# Interface mutations in a minibinder against a Traorella GNAT family N-acetyltransferase

Target sequence: MEKRILLRNMRKEDTQDLFEIFSDPQSTKYWLGRCDTMDELKRMLKVEYFSYLKRGLSPPKVIVLDKRVIGVINFNEAFDGIGRIGFILNRLYEHHGYMKEALEMFMREGFEKLGYHRIEALVFHDNEKSARTLKSVGFSYEGTMRSYLRYQGRLIDIDLFSRLRREYDEERIVG

Starting binder, 77 residues: MDDIEKLLMELYKHRGGEHSDLIEDFITEFMFASEDEMLEVVKKGKEKLKNGKFDKDSKDYKDILKIFKELEKELKK

Predicted structure:
Amino acid sequence: MEKRILLRNMRKEDTQDLFEIFSDPQSTKYWLGRCDTMDELKRMLKVEYFSYLKRGLSPPKVIVLDKRVIGVINFNEAFDGIGRIGFILNRLYEHHGYMKEALEMFMREGFEKLGYHRIEALVFHDNEKSARTLKSVGFSYEGTMRSYLRYQGRLIDIDLFSRLRREYDEERIVG
Amino acid sequence: MDDIEKLLMELYKHRGGEHSDLIEDFITEFMFASEDEMLEVVKKGKEKLKNGKFDKDSKDYKDILKIFKELEKELKK
Repeated sequence: MEKRILLRNMRKEDTQDLFEIFSDPQSTKYWLGRCDTMDELKRMLKVEYFSYLKRGLSPPKVIVLDKRVIGVINFNEAFDGIGRIGFILNRLYEHHGYMKEALEMFMREGFEKLGYHRIEALVFHDNEKSARTLKSVGFSYEGTMRSYLRYQGRLIDIDLFSRLRREYDEERIVG
Repeated sequence: MDDIEKLLMELYKHRGGEHSDLIEDFITEFMFASEDEMLEVVKKGKEKLKNGKFDKDSKDYKDILKIFKELEKELKK
């Protein structure tokens, strides 16, 4: 199956496409932050870049369709061989399987290159689209952490999903 | 790409000493450089290191210089 997207490091030229994502309330519905100006975006990108370097984590990758950046994916936390994946997609590019393709590529990064034995994802409980996408790439639902996150004046339930290296390896052997 | 990323992480580990400002300024300029500007930014950072008042016999200086040379090599592909 041909891949329609690629993952790469962020470049200066990407800032306009990233602004389209991070300034859009619908694309950031389940994201902890929104930028209302290009200056806020550039400041956020710099702060996060240095934060990831300080923690020994790779900066976020951009998801590219043709020449357009349509999303971002990264391991936003890691400890003791466990990586936590985060991702966001421009709402205009939903429902085409692009995030599924990006997650499949990033699972390879996490398990094979980074050597994680477990990859986790935290999903807002009402974020059914992300839950379905994670299940489609082999994540298992583990439970709901009640009132886990305070967001916009409300306490939010968070679903925990995970995938194990041994599950990933078994699928590739059968494959 | 991943090699450049690893080199940047390694460079960042040299923060906290006499090279801290040079490293932070370089990384900031590099992350906002366009693809066709990246090599020039690396060359400029290397020259600032060489022209600075740093202890050129220190292990830290030698390691940082090596990282700049490796970045240059990766970007010439």

The site on the target, a Traorella GNAT family N-acetyltransferase, centered on a helix presenting L45, K46, Y49, F50, L53 and K54. Flanking it were the G56–P59 loop, K61 on a strand, and the N9–T15 segment.

All structures and binding outcomes were computational predictions, and none was measured. Each round mutated the baseline, the best design up to that point. Mutated positions always belong to the binder.

## Helix 2 and the target's lysines

Round 1 changed F to P at position 32, and the predicted effect was negative. F32, at the end of helix 2, had rested against target K42, whereas the variant could not be placed reliably. Proline may have distorted the helix while also removing a large contact surface.

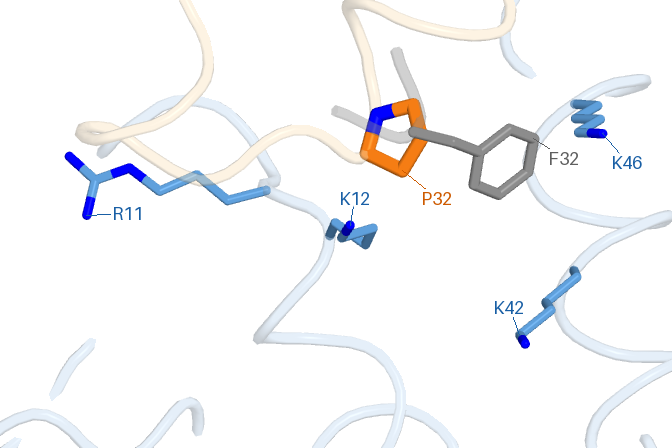
F to P at position 32 near target K12, K42 and K46, with the old side chain gray, the new one orange and target residues blue. Only one of the repeated predictions is pictured each time, with dashes for its possible hydrogen bonds; the text follows the consensus of the predictions, so the two can differ.

In round 2, T to Q at position 28 was predicted to be deleterious. T28 had lain against target K46, and with glutamine the binding mode became uncertain. This helix 2 site may suit a compact side chain.

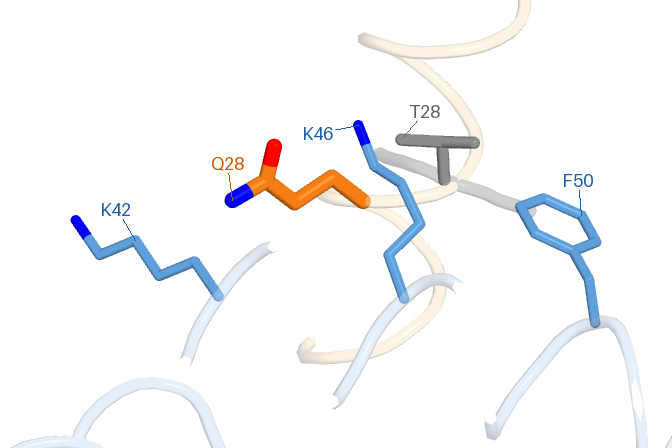
T to Q at position 28, with target K42, K46 and F50.

## Contacts around target F50 and K12

Round 3 combined Y to F at position 12 with R to L at position 15, for a positive predicted effect. On helix 1, F12 kept the tyrosine's contacts with target F50, L53 and K54. In the following loop, R15 had lacked a stable partner, but L15 reached target F50, plausibly covering more of its nonpolar ring. Binder E24 also gained a salt bridge to target K46, while binder I27 lost target L53. The pair became the baseline.

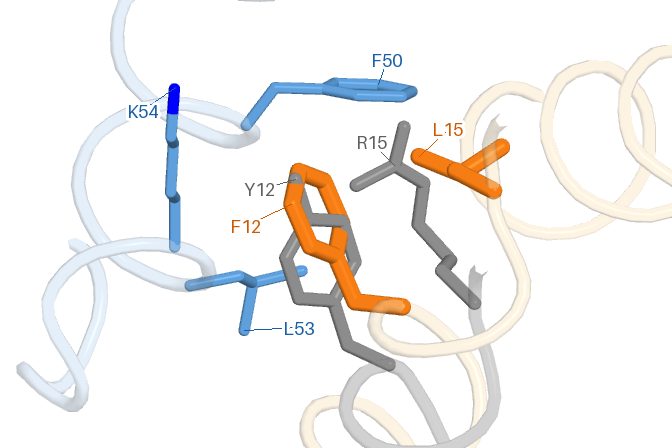
Y to F at position 12 and R to L at position 15, with target F50, L53 and K54.

Round 4 changed F back to Y at position 12 and F to M at position 32, a pair predicted to be strongly beneficial. Y12 held the same partners, and binder I27 regained target L53. Flexible M32 lay against target K12 instead of T15 and L45, preserving a backbone-to-backbone hydrogen bond with K12. Both mutations were carried forward, although their contributions could not be separated.

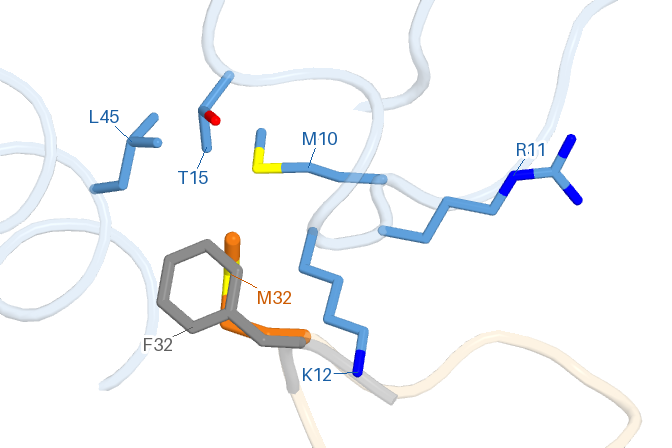
F to M at position 32, with target K12, T15 and L45.

## The groove at target L45 and Y49

For round 5, M to F at position 31, the predicted effect was strongly negative. M31 on helix 2 had nestled among target L45, K46 and Y49, and the variant had no dependable docking arrangement. A rigid ring may fit there less easily than a flexible chain.

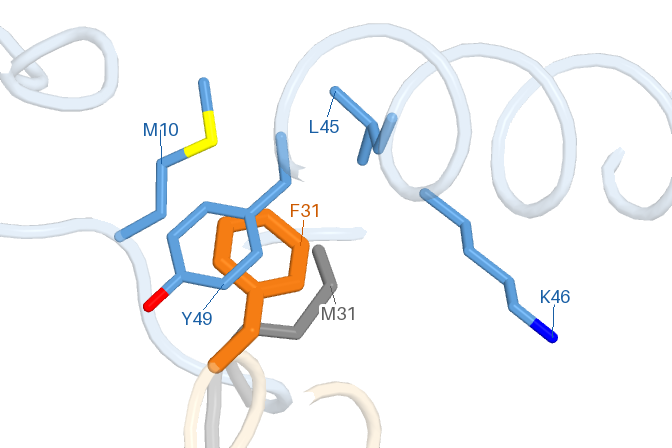
M to F at position 31, with target L45, K46 and Y49.

Round 6 paired M to I at position 9 with M to Q at position 31 and was predicted to be deleterious. On helix 1, I9 kept target L53 and G56 but lost L57. Q31 still met target Y49, but traded nonpolar contact with L45 and K46 for a hydrogen bond to the L45 backbone, possibly a poor exchange.

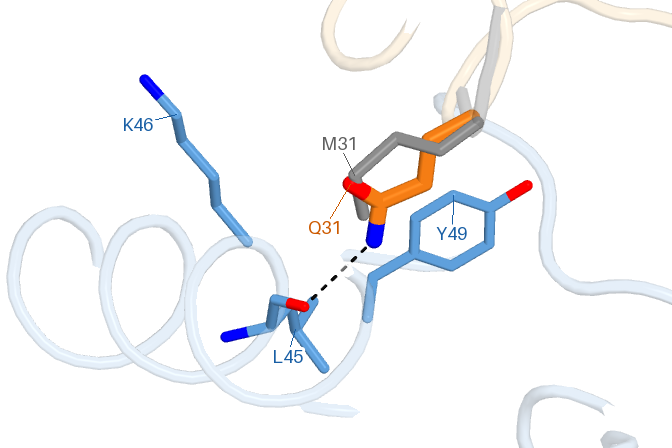
M to Q at position 31, with target L45, K46 and Y49.

## The rim and center of the site

Round 7 introduced E to F at position 5 and S to L at position 34, with a strongly negative predicted effect. E5 on helix 1 had hydrogen-bonded to target S58 and touched P59, while loop residue S34 had adjoined target R11. No reliable complex emerged, perhaps because greasy side chains suited these polar surroundings poorly.

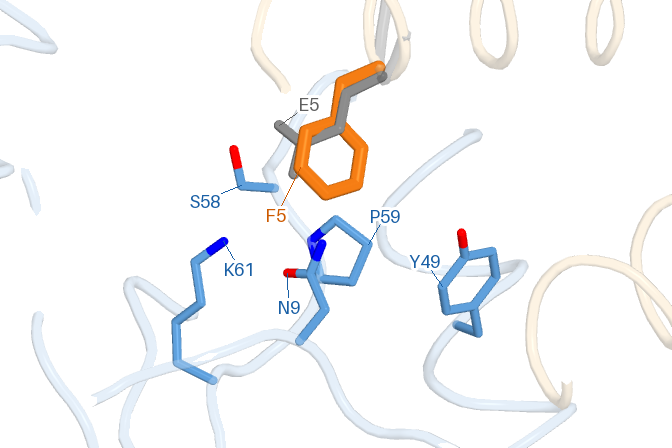
E to F at position 5, overlaid on the earlier design's pose, with target S58, P59 and K61.

In round 8, L to K at position 8 plus E to L at position 24 was predicted to be highly deleterious. L8 on helix 1 had contacted target L53, and E24 on helix 2 had touched target F50 and paired with K46. The variant's placement was unresolved. Adding charge beside a leucine and removing a salt bridge could each have contributed.

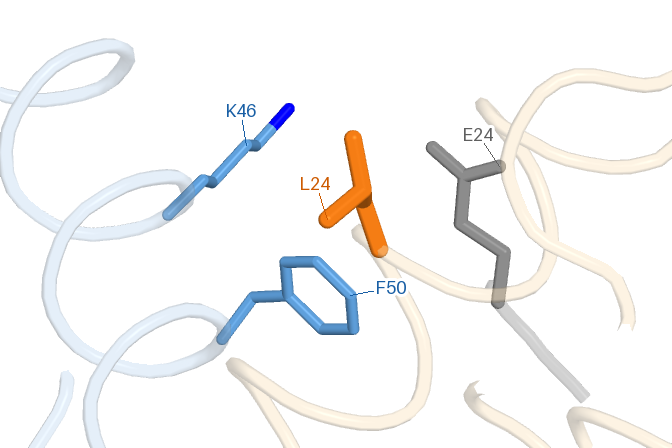
E to L at position 24, with target K46 and F50.

Round 9, I to G at position 27, had a large negative predicted effect. I27 had spanned target Y49, F50 and L53, and without it no trustworthy pose was found. Glycine probably left a hydrophobic cavity and loosened helix 2.

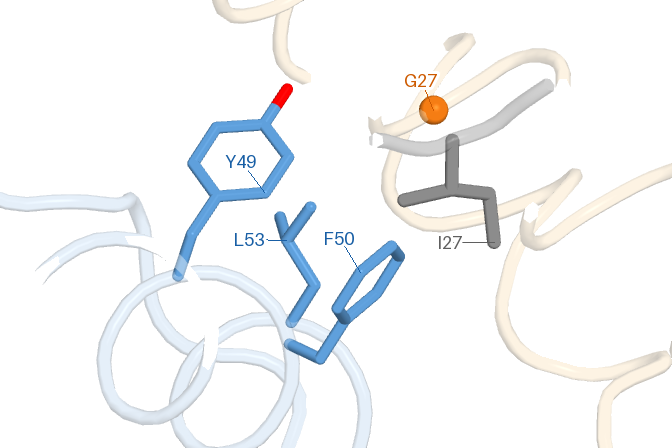
I to G at position 27, with target Y49, F50 and L53.

Round 10 made L to V at position 8 and T to I at position 28, together predicted to be strongly deleterious. The original residues had met target L53 and K46, respectively, but the variant's docking was uncertain. Valine may have fallen short, or isoleucine may have crowded the lysine.

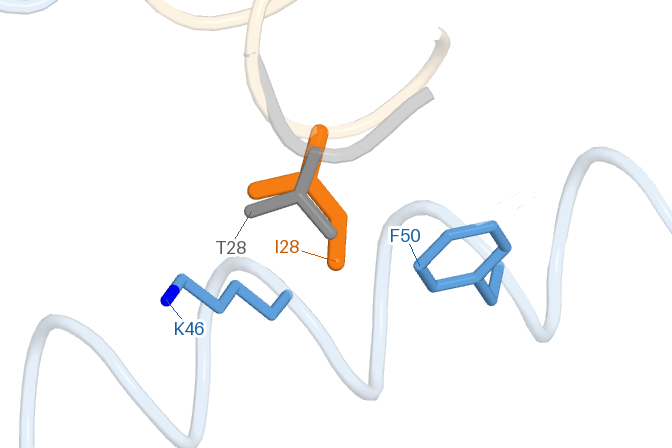
T to I at position 28, with target K46 and F50.

With L to A at position 8 and A to I at position 33, round 11 gave a strongly negative predicted effect and no credible pose. Alanine would offer target L53 little surface. Loop residue A33 had only grazed target M10 and R11, and a larger replacement might not have fitted.

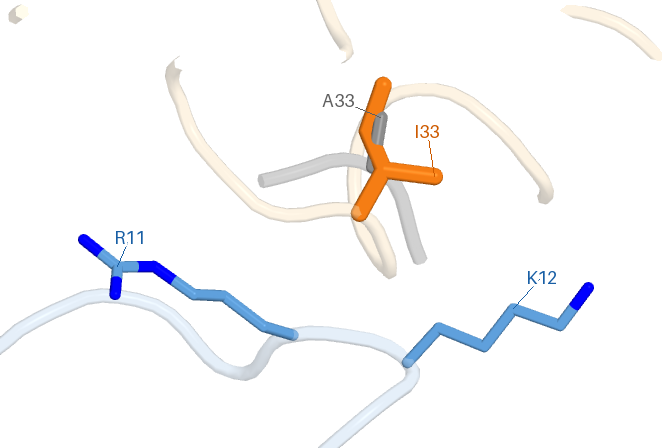
A to I at position 33, with target R11 and K12.

## Contacts along the target's central helix

Round 12 changed M to I at position 9 alone, which was predicted to be strongly beneficial and became the baseline. I9 retained target L53 and G56 and gave up L57, so the contacts did not explain the gain, though a more rigid side chain may have fitted more snugly. This result implicated Q31 in the round 6 loss.

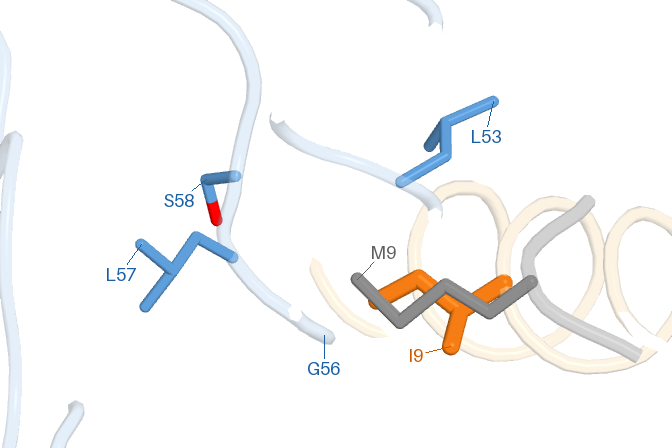
M to I at position 9, with target L53, G56 and L57.

In round 13, I to V at position 9 with E to M at position 24 had a strongly negative predicted effect. The binder could not be positioned with confidence. Valine shortened the side chain facing target L53 and G56, and methionine could not form the salt bridge to target K46. Either might have been responsible.

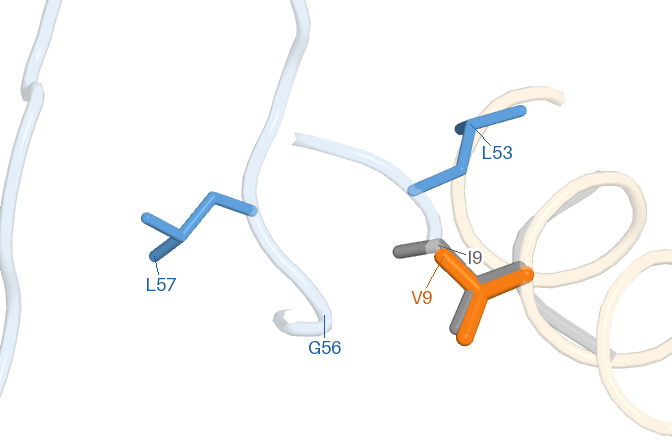
I to V at position 9, overlaid on the earlier design's pose, with target L53, G56 and L57.

Round 14 tried M to F at position 31 on the updated baseline, and it was predicted to be deleterious. This time the ring contacted target L45, K46 and Y49, as methionine had. Elsewhere, hydrogen bonds formed from binder M1 to target E109 and from binder S34 to target E13. The contacts left the loss unexplained, although a poorer shape match would fit round 5 too.

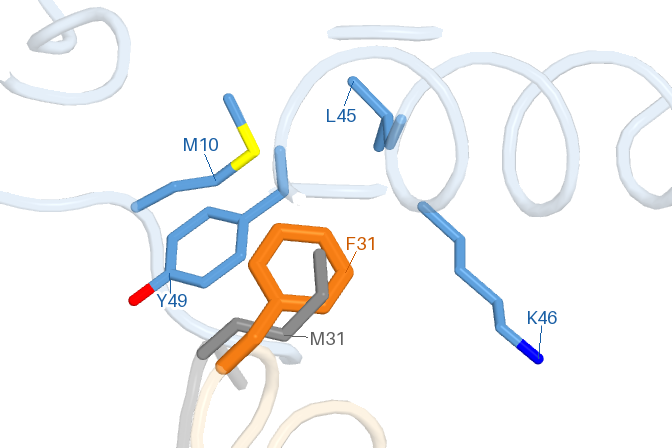
M to F at position 31, with target L45, K46 and Y49.

The predicted effect of round 15, I to D at position 9 and M to V at position 31, was strongly negative. No convincing complex was obtained. Aspartate put a charge where isoleucine had met target L53, and valine probably lacked methionine's reach toward target L45 and Y49.

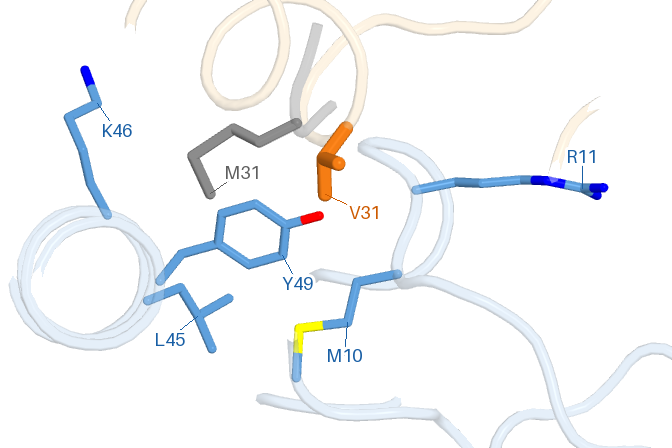
M to V at position 31, with target L45, K46 and Y49.

## The binder's N-terminal end and polar edges

Round 16 combined D to E at position 2 with L to M at position 8 and was predicted to be highly deleterious. Unlike D2, E2 engaged the target, forming a salt bridge with K113, and M8 still touched target L53. Binder I9 reached target L57, but binder E5 lost its packing against target S58 and P59, suggesting an unfavorable shift of helix 1.

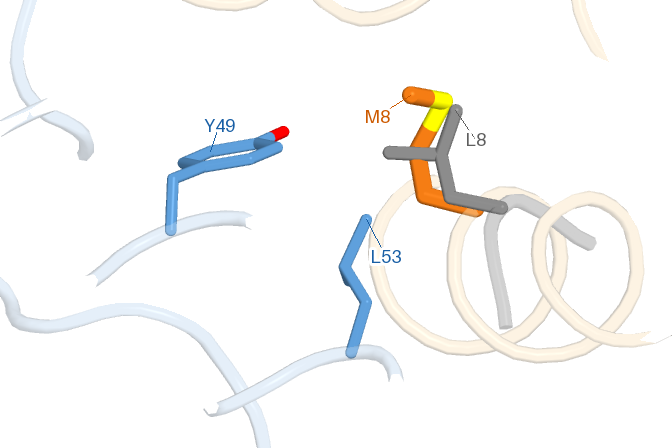
L to M at position 8, with target Y49 and L53.

Round 17 changed E to D at positions 5 and 37, which was predicted to be neutral and was not kept. D5 preserved the hydrogen bond to target S58 and a salt bridge to K61, and gained a hydrogen bond to N9 while losing P59. On helix 3, D37 lost both a salt bridge to target K12 and an unfavorable approach to E13. New contacts from binder M1 and D2 may have offset losses at binder L15, E24 and M32.

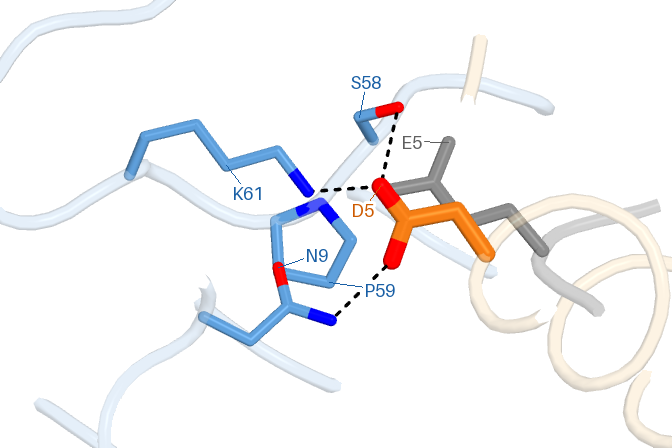
E to D at position 5, with target N9, S58, P59 and K61.

In round 18, E to D at position 5 with M to F at position 32 was predicted to be about neutral, leaving the baseline unchanged. D5 kept target S58, P59 and K61 and added N9. F32 retained target M10 but exchanged K12, including the backbone hydrogen bond, for T15, K42 and L45. These alternative contacts appeared roughly equivalent.

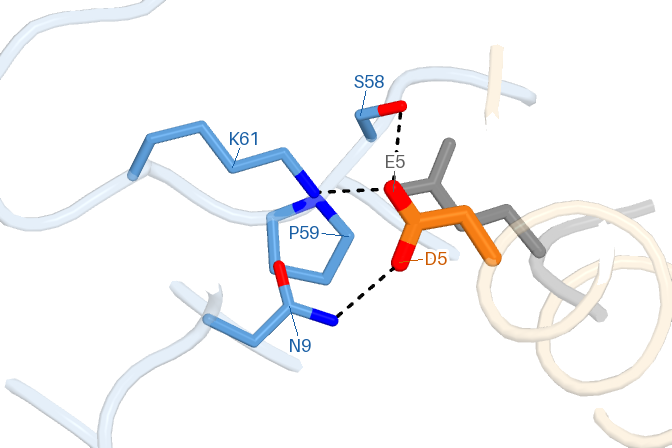
E to D at position 5, with target N9, S58, P59 and K61.

## The interface as a whole

The best design came from round 12: MDDIEKLLIELYKHLGGEHSDLIEDFITEFMMASEDEMLEVVKKGKEKLKNGKFDKDSKDYKDILKIFKELEKELKK

It differed from the start by M to I at position 9, R to L at position 15 and F to M at position 32. Its interface was modelled with confidence, and its predicted binding was far better.

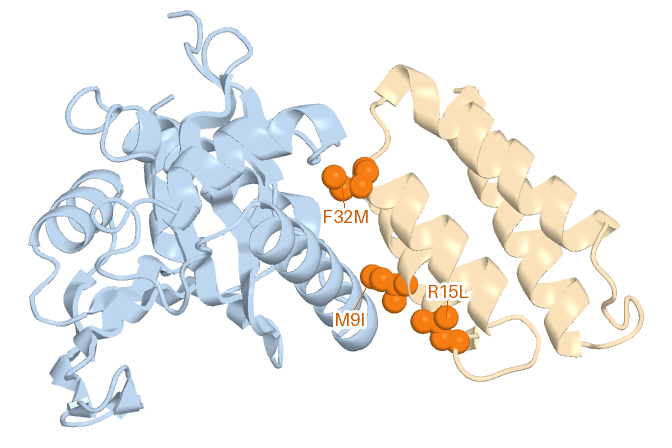
The final complex, with the target pale blue, the binder pale orange and side chains that differ from the start as orange spheres.

The predictions favored hydrophobic coverage of the target's L45, Y49, F50 and L53. On the binder, this meant L8, I9, an aromatic residue at position 12 (Y in the best design), L15, I27 and flexible M31. Compact T28 suited target K46, while position 32 accommodated M or F.

At the edges, they favored acidic binder residues facing target lysines: E or D at position 5 for K61 and the S58 hydroxyl, and E24 for K46. The salt bridge from binder E37 to target K12 appeared dispensable.

The clearest substitutions to avoid were proline at position 32, glycine at 27, glutamine at 28, and phenylalanine or glutamine at 31. Replacing binder L8 or E24, putting V or D at position 9, or adding hydrophobic bulk at 5, 33 or 34 was also disfavored, though only in paired mutations.